# Nanobody variants against a Sel1 repeat protein

The target is a Sel1 repeat family protein from Rhodanobacteraceae.

Target sequence: MNMKIEEAREKLESACLLYETGERTKSVHLFLEAARLGNIQAQVNLANIYDEGDGLRKNFEKARFWYKKATSSGSAEAAYNLGISYKNRKNVRWSAYWLSIAQAMGDEDAKEQLRNLKKLAK

Starting nanobody, numbered sequentially along the chain: QVQLQESGGGLVQPGGSLRLSCAASGFIFSLSAMSWVRQAPGEGREWVSGISLMGESTDYADSVKGRFTIARDNVKNTLYLLMDSLKSDDTAVYYCAKGRSITRFRNVEHLPSWGQGTQVTVSS

Structure prediction before any mutation:
Amino acid sequence: MNMKIEEAREKLESACLLYETGERTKSVHLFLEAARLGNIQAQVNLANIYDEGDGLRKNFEKARFWYKKATSSGSAEAAYNLGISYKNRKNVRWSAYWLSIAQAMGDEDAKEQLRNLKKLAK
Amino acid sequence: QVQLQESGGGLVQPGGSLRLSCAASGFIFSLSAMSWVRQAPGEGREWVSGISLMGESTDYADSVKGRFTIARDNVKNTLYLLMDSLKSDDTAVYYCAKGRSITRFRNVEHLPSWGQGTQVTVSS
Repeated sequence: MNMKIEEAREKLESACLLYETGERTKSVHLFLEAARLGNIQAQVNLANIYDEGDGLRKNFEKARFWYKKATSSGSAEAAYNLGISYKNRKNVRWSAYWLSIAQAMGDEDAKEQLRNLKKLAK
Repeated sequence: QVQLQESGGGLVQPGGSLRLSCAASGFIFSLSAMSWVRQAPGEGREWVSGISLMGESTDYADSVKGRFTIARDNVKNTLYLLMDSLKSDDTAVYYCAKGRSITRFRNVEHLPSWGQGTQVTVSS
């Protein structure tokens, strides 16, 4: 049994509980620990938090870092979320790029989002 | 693989009630935010309601607020939608959806569709 994997899961679970109870700043610290240990769900959640500024100041560079890391580990969700993040920043080219990666990784809703981007680019 | 199976739909009269259920497997349910989404014929998907991991936070589309109640059972890995005071405008296929993260479950952009849905028909 991989102790690093289990440690990361425990930190993820604690981070989620703290988040649920409104302890956003403390939850971010635990998300970061779990993300550094390789937990993909923690990486995606941490990226979302940086992207939205939920309990800390928005930081797209850190959001992008963690989205990319989770994507390289097999997270179609991370690729999708990064694509939406670029769409919200009006960057149609990079939005389409990351949504295409999510689609190729099996995200069925990325196809619809790519179609919507074509409408926006007009 | 995420598997979501909706049930409990049916034909009801205006003013009637239904309880929808969604059995979840293939992911850690208690660590996922969940939502209900619906789609009427010829329409796009509309977010209906969402619930946080432990149910401490719930939210509803304006069109259903006060009439629908979302709930979850993390022991049974089941999501519920209690629908009261149903109207013809509520006629749709209802889907449960796993949030892409614990923070993104209130917007259809962040709610992939995995289930086959359950039909709710409110006859006038």

All structures and effects on binding described here are computational predictions, not measurements.

## 1. L53V + T103D

The predicted interaction between the target and the L53V + T103D variant suffers relative to the starting design, which remains the template. The mutations shorten a hydrophobic side chain in CDR2 and add a negative charge to CDR3. Neither design is placed reliably on the target, so contacts cannot explain the decline.

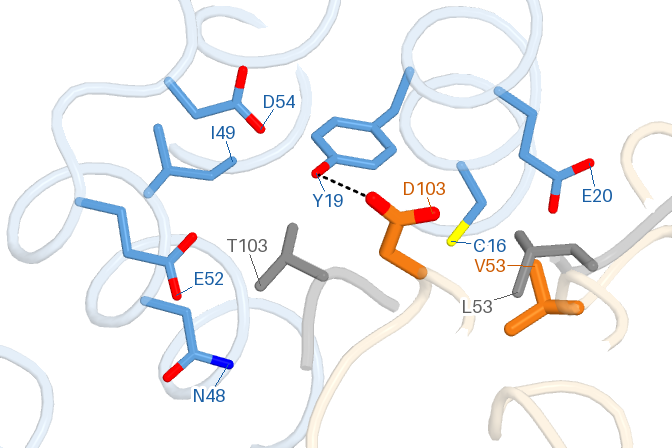
T103D and L53V near target residues including C16, E20, N48 and D54, with old side chains in gray, new ones in orange and target residues in blue. The close-ups each come from a single predicted structure, whose polar contacts are dashed; the text follows the consensus of the predictions, so the two can differ.

## 2. S52H + R100Y

If the binder acquires S52H + R100Y, the complex is expected to be less stable. A small hydroxyl side chain in CDR2 and a positively charged one in CDR3 both give way to aromatic rings. With the binding geometry still uncertain, the loss cannot be traced to either mutation, and neither is kept.

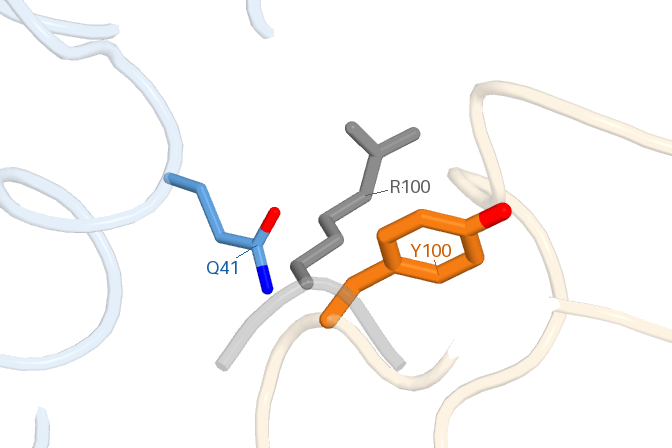
R100Y and target Q41, with the old binder superimposed on the new pose.

## 3. E56D + T103P

The E56D + T103P variant is predicted to be a worse binder than the template and is set aside. E56D keeps a negative charge in CDR2 on a shorter side chain, while T103P removes a hydroxyl and the backbone NH from a CDR3 residue. There is no dependable pose to show which change matters.

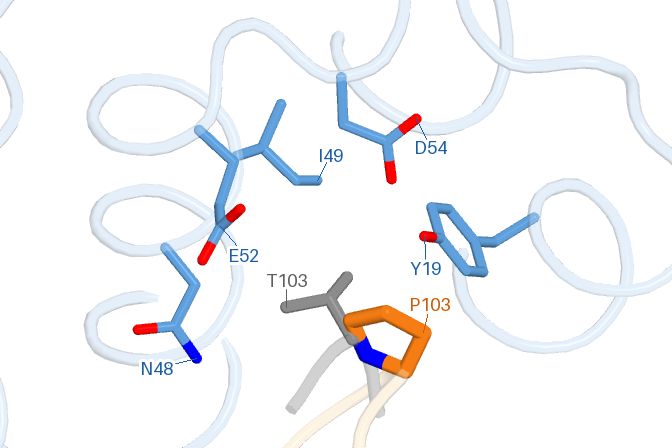
T103P with target Y19, N48, I49, E52 and D54.

## 4. I102F + E109P

Relative to the template, I102F + E109P seems to leave modelled complex formation about the same. CDR3 gains an aromatic ring and trades an acid for a rigid proline, but the binder still has no well-defined position on the target. A tie between such uncertain models says little about either site, and the template stands.

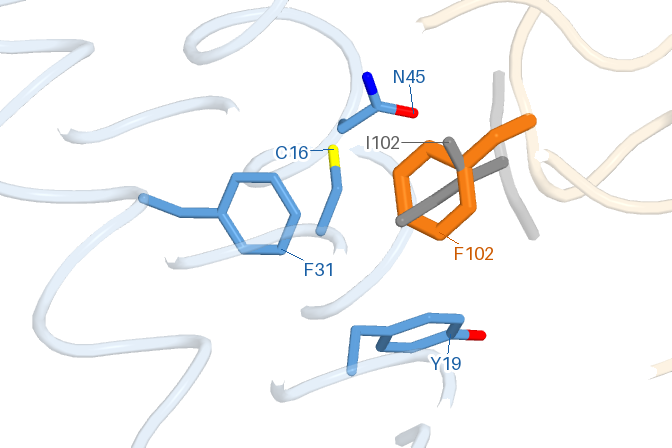
I102F with target C16, Y19, F31 and N45.

## 5. E56R

The computed interaction with the target benefits from E56R. The binder now takes a well-defined pose, in which R56 in CDR2 rests against target E20 and hydrogen-bonds to it through the binder's backbone. The original glutamate would put a negative charge beside that acid, so relief of repulsion is a plausible cause. This variant becomes the template.

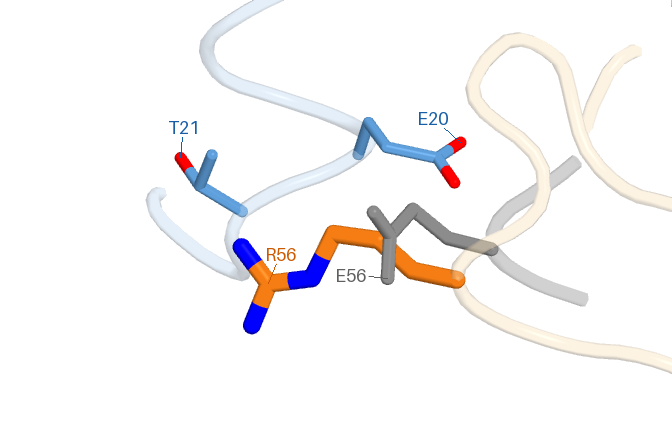
E56R beside target E20 and T21.

## 6. S52Y

With S52Y, the complex is expected to be less stable, and the serine is retained. Binder S52 hydrogen-bonds to target E20, whereas the tyrosine lies against target Y19 and E20 without that bond. Binder L31 also loses its packing against target C16, as does binder M54 against target L17. The ring probably carries its hydroxyl too far out to replace the serine's, and its bulk may shift the neighboring loops.

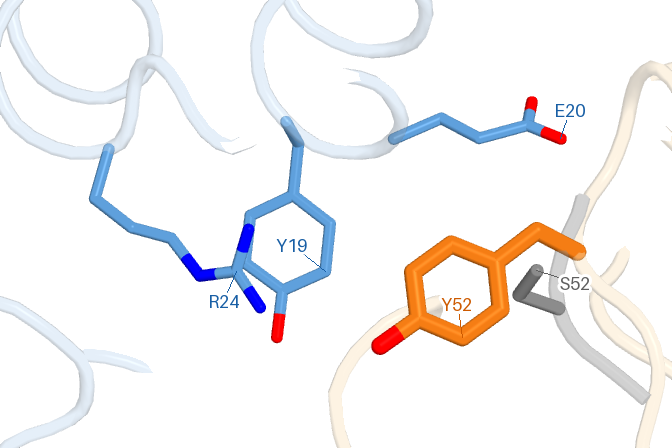
S52Y with target Y19, E20 and R24.

## 7. L53R + E109I

The L53R + E109I variant is modelled as a far worse binder than the template and is dropped. In the template, binder L53 sits against target C16 and makes a backbone hydrogen bond to target E20, while the backbone of binder E109 bonds to target Y80. The variant has no reliable pose. A long, charged arginine may fit poorly at the nonpolar contact with target C16, but its effect cannot be separated from that of E109I.

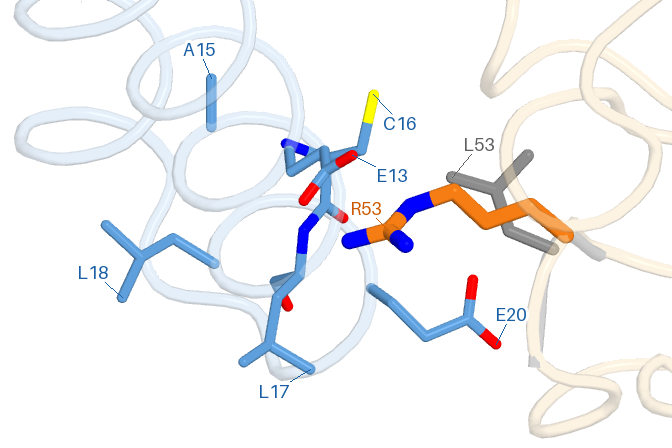
L53R near target residues including E13, C16, L17 and E20, with the variant superimposed on the earlier design's pose.

## 8. R104Q + P112S

Relative to the template, R104Q + P112S is predicted to strongly favor complex formation. In CDR3, R104 only grazes target E52, whereas the shorter, neutral Q104 hydrogen-bonds to it. Binder P112 brushes target D109, and its serine replacement has similarly light contact with target E77 and D109.

Elsewhere, the backbone of binder L31 gains a hydrogen bond to target Q41, and framework residue W114 gains one to target D109. Removing the proline may let the base of CDR3 settle against the target, although either mutation could be responsible for the gain. Both join E56R in the template.

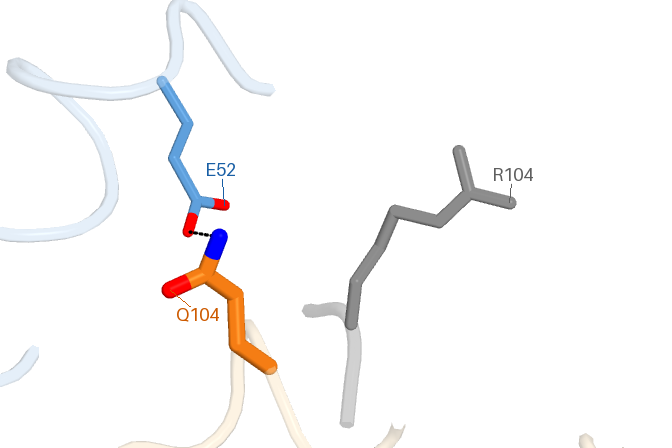
R104Q beside target E52.

## 9. L31I + S101A

The modelled interaction benefits from L31I + S101A. In CDR1, I31 keeps the leucine's packing against target L12 and C16 but gives up the contact with target E13 and the backbone bond to target Q41. In CDR3, A101 still lies against target N48, without the serine's hydrogen bond.

New contacts accompany these losses: binder L53 meets target E20, binder I102 meets target I49, and the backbone of binder T103 bonds to target N48. The loops may therefore seat better as a whole, though neither mutation can be credited alone. Both are carried into the template.

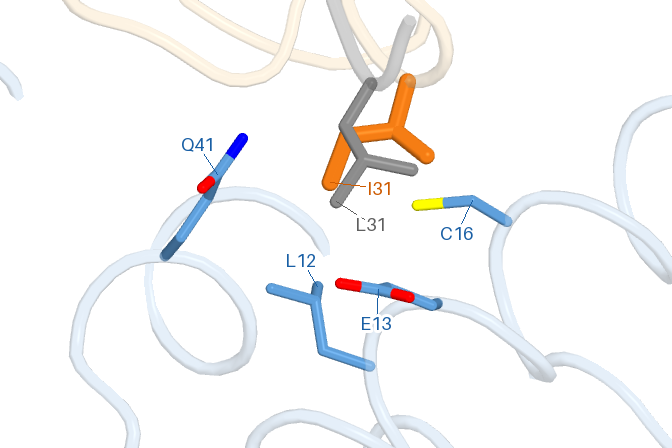
L31I with target L12, E13, C16 and Q41.

## 10. G55L + R100W

If the binder takes on G55L + R100W, the complex is expected to be far less stable. The backbone of binder G55 hydrogen-bonds to target E20. Binder R100 lies along target E77 and Y80 and forms salt bridges with target E77, D107 and D109. After the mutations, the binder can no longer be placed with confidence. Tryptophan cannot balance this cluster of acids, and leucine may strain a loop that relies on glycine's flexibility. Either could account for the loss, and the template is unchanged.

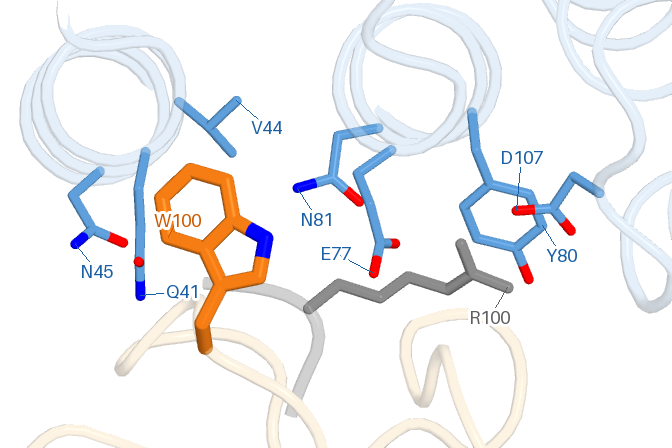
R100W near target residues including E77, Y80, N81 and D107, with the variant superimposed on the earlier design's pose.

## 11. R56H

The R56H variant is predicted to bind about as well as the template, which keeps R56. Histidine preserves the backbone hydrogen bond and the packing with target E20, and adds a bond to that residue's backbone. Because histidine is mostly uncharged at neutral pH, the tie suggests that the gain from E56R owes more to removing an acid than to adding a positive charge.

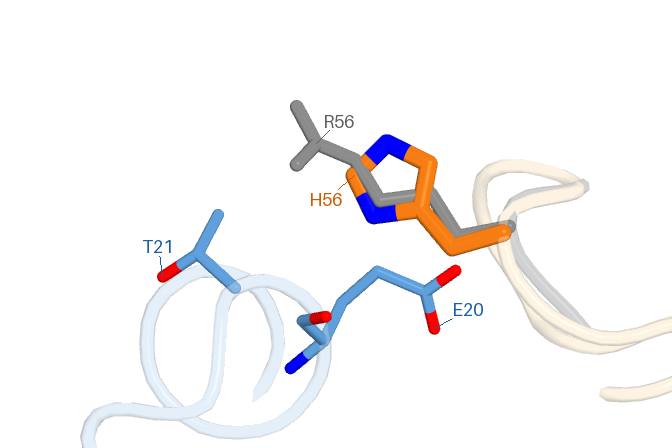
R56H beside target E20 and T21.

## 12. I28A + L111I

Compared with the template, I28A + L111I appears to disfavor complex formation in the model, and the pair is not adopted. Binder I28 has only a glancing contact with target E13, and alanine makes no consistent contact. Binder residue 111 brushes target D109 as either leucine or isoleucine. Farther away, binder H110 gains packing against target I84, while binder L53 loses it against target E20. The mutated residues' own contacts do not explain the decline, which may reflect altered loop shape.

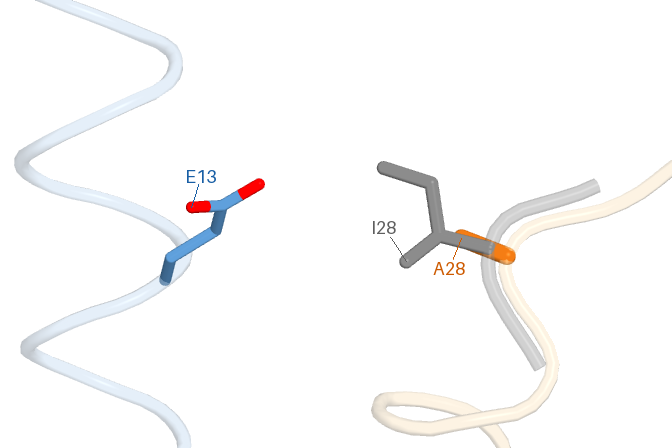
I28A near target E13.

## 13. R100V

The predicted interaction suffers greatly with R100V, so the arginine stays. Valine touches target E77 and N81, but the salt bridges to target E77, D107 and D109 disappear. The disruption extends along CDR3, where I102 loses its contact with target I49 and T103 loses its packing and backbone bond with target N48. This single mutation isolates the importance of R100, whose reach and positive charge probably anchor the loop in the acidic cluster. That reading also fits the variant containing R100W.

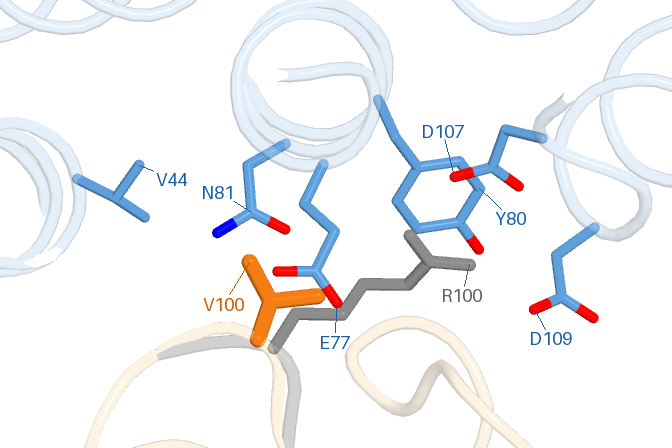
R100V with target V44, E77, Y80, N81, D107 and D109.

## 14. A101R

With A101R, the complex is computed to be less stable, and the template keeps its alanine. The arginine still rests on target N48 and adds salt bridges to target D51 and E52, along with hydrogen bonds to target Y67 and the backbone of target N81. Binder I102, T103 and Q104 gain contacts with target Y19, I49 and E52, respectively.

However, binder R100 loses its salt bridge to target E77, binder I102 its packing against target C16, and binder L53 its packing against target E20. A large side chain here seems to make its own contacts at the expense of more valuable ones made by its neighbors.

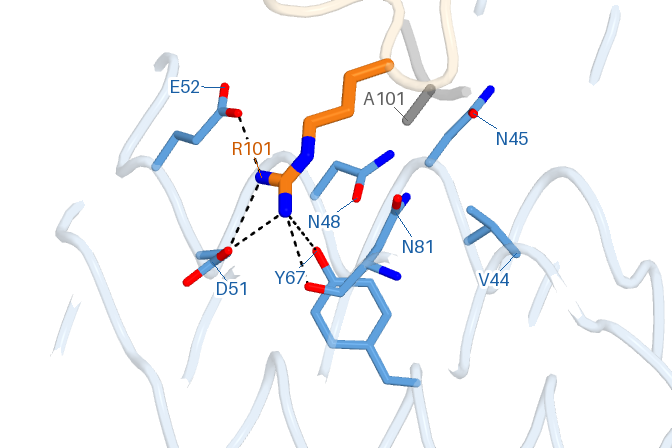
A101R among target residues including N48, D51, E52, Y67 and N81.

## 15. L53E + Q104S

The L53E + Q104S variant is predicted to be a far worse binder than the template and is discarded. Where binder L53 fits against target C16 and E20, glutamate brings a negative charge close to that of target E20. In the current template, Q104 lies against target N48 and hydrogen-bonds to target N81, whereas serine scarcely reaches target N48. Binder T103 also loses its packing and backbone bond there. Charge repulsion in CDR2 and a looser CDR3 may both contribute.

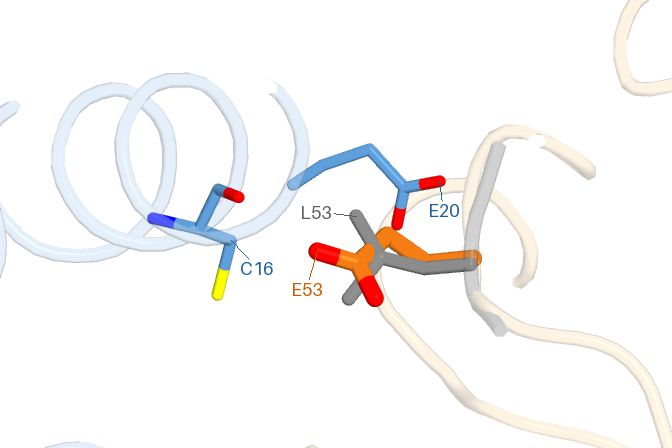
L53E beside target C16 and E20.

## 16. T103Y + S112H

Relative to the template, T103Y + S112H is expected to disfavor complex formation. Binder T103 hydrogen-bonds to target N48 through both backbone and side chain and sits against target N48 and D54, while tyrosine contacts target Y19 instead. Binder S112 hydrogen-bonds to target E77 in this template, but histidine only skims the acidic cluster.

The bonds from binder Q104 to target N81 and from binder W114 to target D109 also vanish, although binder M54 gains contact with target T21. Small hydroxyl side chains may suit these polar sites better than rings do, but the two effects are not separated. Neither mutation is kept.

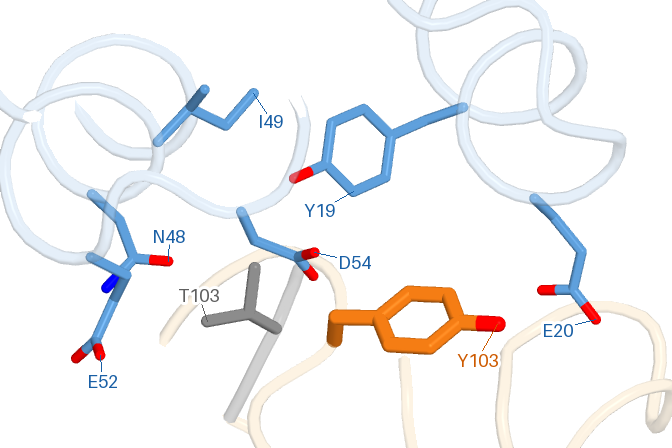
T103Y with target Y19, E20, N48, I49, E52 and D54.

## 17. R56S

The predicted interaction is essentially unaffected by R56S, and the template stands. Serine gives up the packing against target E20 but retains the backbone hydrogen bond and adds bonds to that residue's side chain and backbone. Arginine, histidine and serine thus fare alike, which suggests that binder position 56 needs neither length nor positive charge, provided it is not acidic.

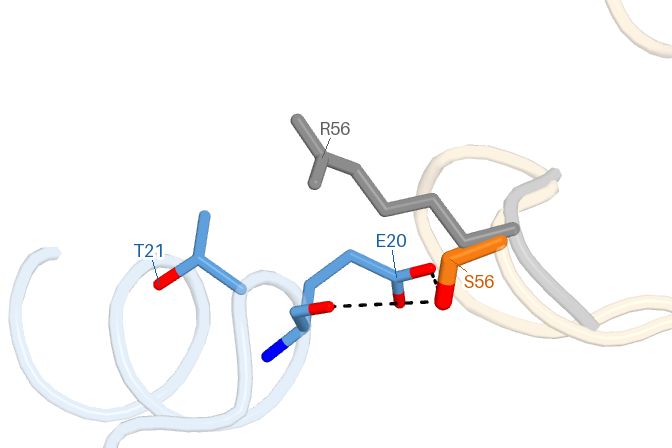
R56S beside target E20 and T21.

## The best design and what the predictions favor

The best design is variant 9, which carries L31I + E56R + S101A + R104Q + P112S. It is predicted to bind far better than the starting design, and its interface is modelled with confidence.

Final sequence: QVQLQESGGGLVQPGGSLRLSCAASGFIFSISAMSWVRQAPGEGREWVSGISLMGRSTDYADSVKGRFTIARDNVKNTLYLLMDSLKSDDTAVYYCAKGRAITQFRNVEHLSSWGQGTQVTVSS

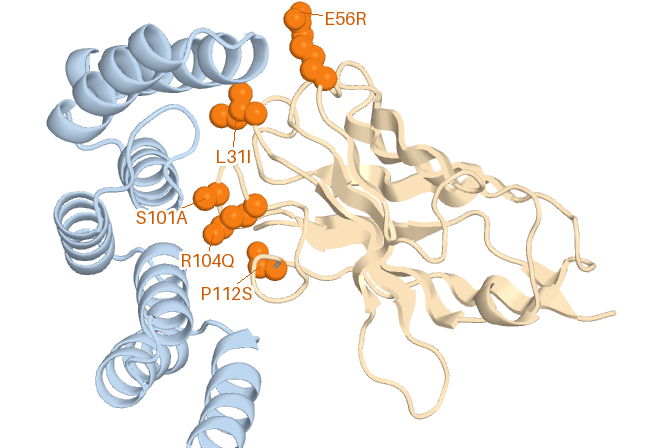
The whole final complex, with the target in pale blue, the binder in pale orange and the side chains that differ from the start as orange spheres.

The predictions favor a binder that complements the target's acidic patches. The clearest preference is for arginine at binder position 100, facing target E77, D107 and D109. Binder R45 and K98 add salt bridges to this cluster, and binder S112 and W114 add hydrogen bonds. Around target E20, the favored CDR2 has serine at 52, leucine at 53 and a non-acidic residue at 56, with backbone hydrogen bonds from M54, G55 and R56.

Near target N48, the predictions favor compact or neutral polar residues in CDR3: alanine at 101, threonine at 103 and glutamine at 104. Binder I31 supplies hydrophobic packing against target L12 and C16, and binder I102 against target C16, Y19, F31 and I49, while binder E109 pairs with target K87. Apart from binder positions 52, 56, 100 and 101, these preferences rest on paired mutations or on modelled contacts alone.

The predictions disfavor acids near target E20, loss of the arginine at binder position 100, and bulky side chains at binder positions 52 and 101, even when the larger residue makes new contacts of its own.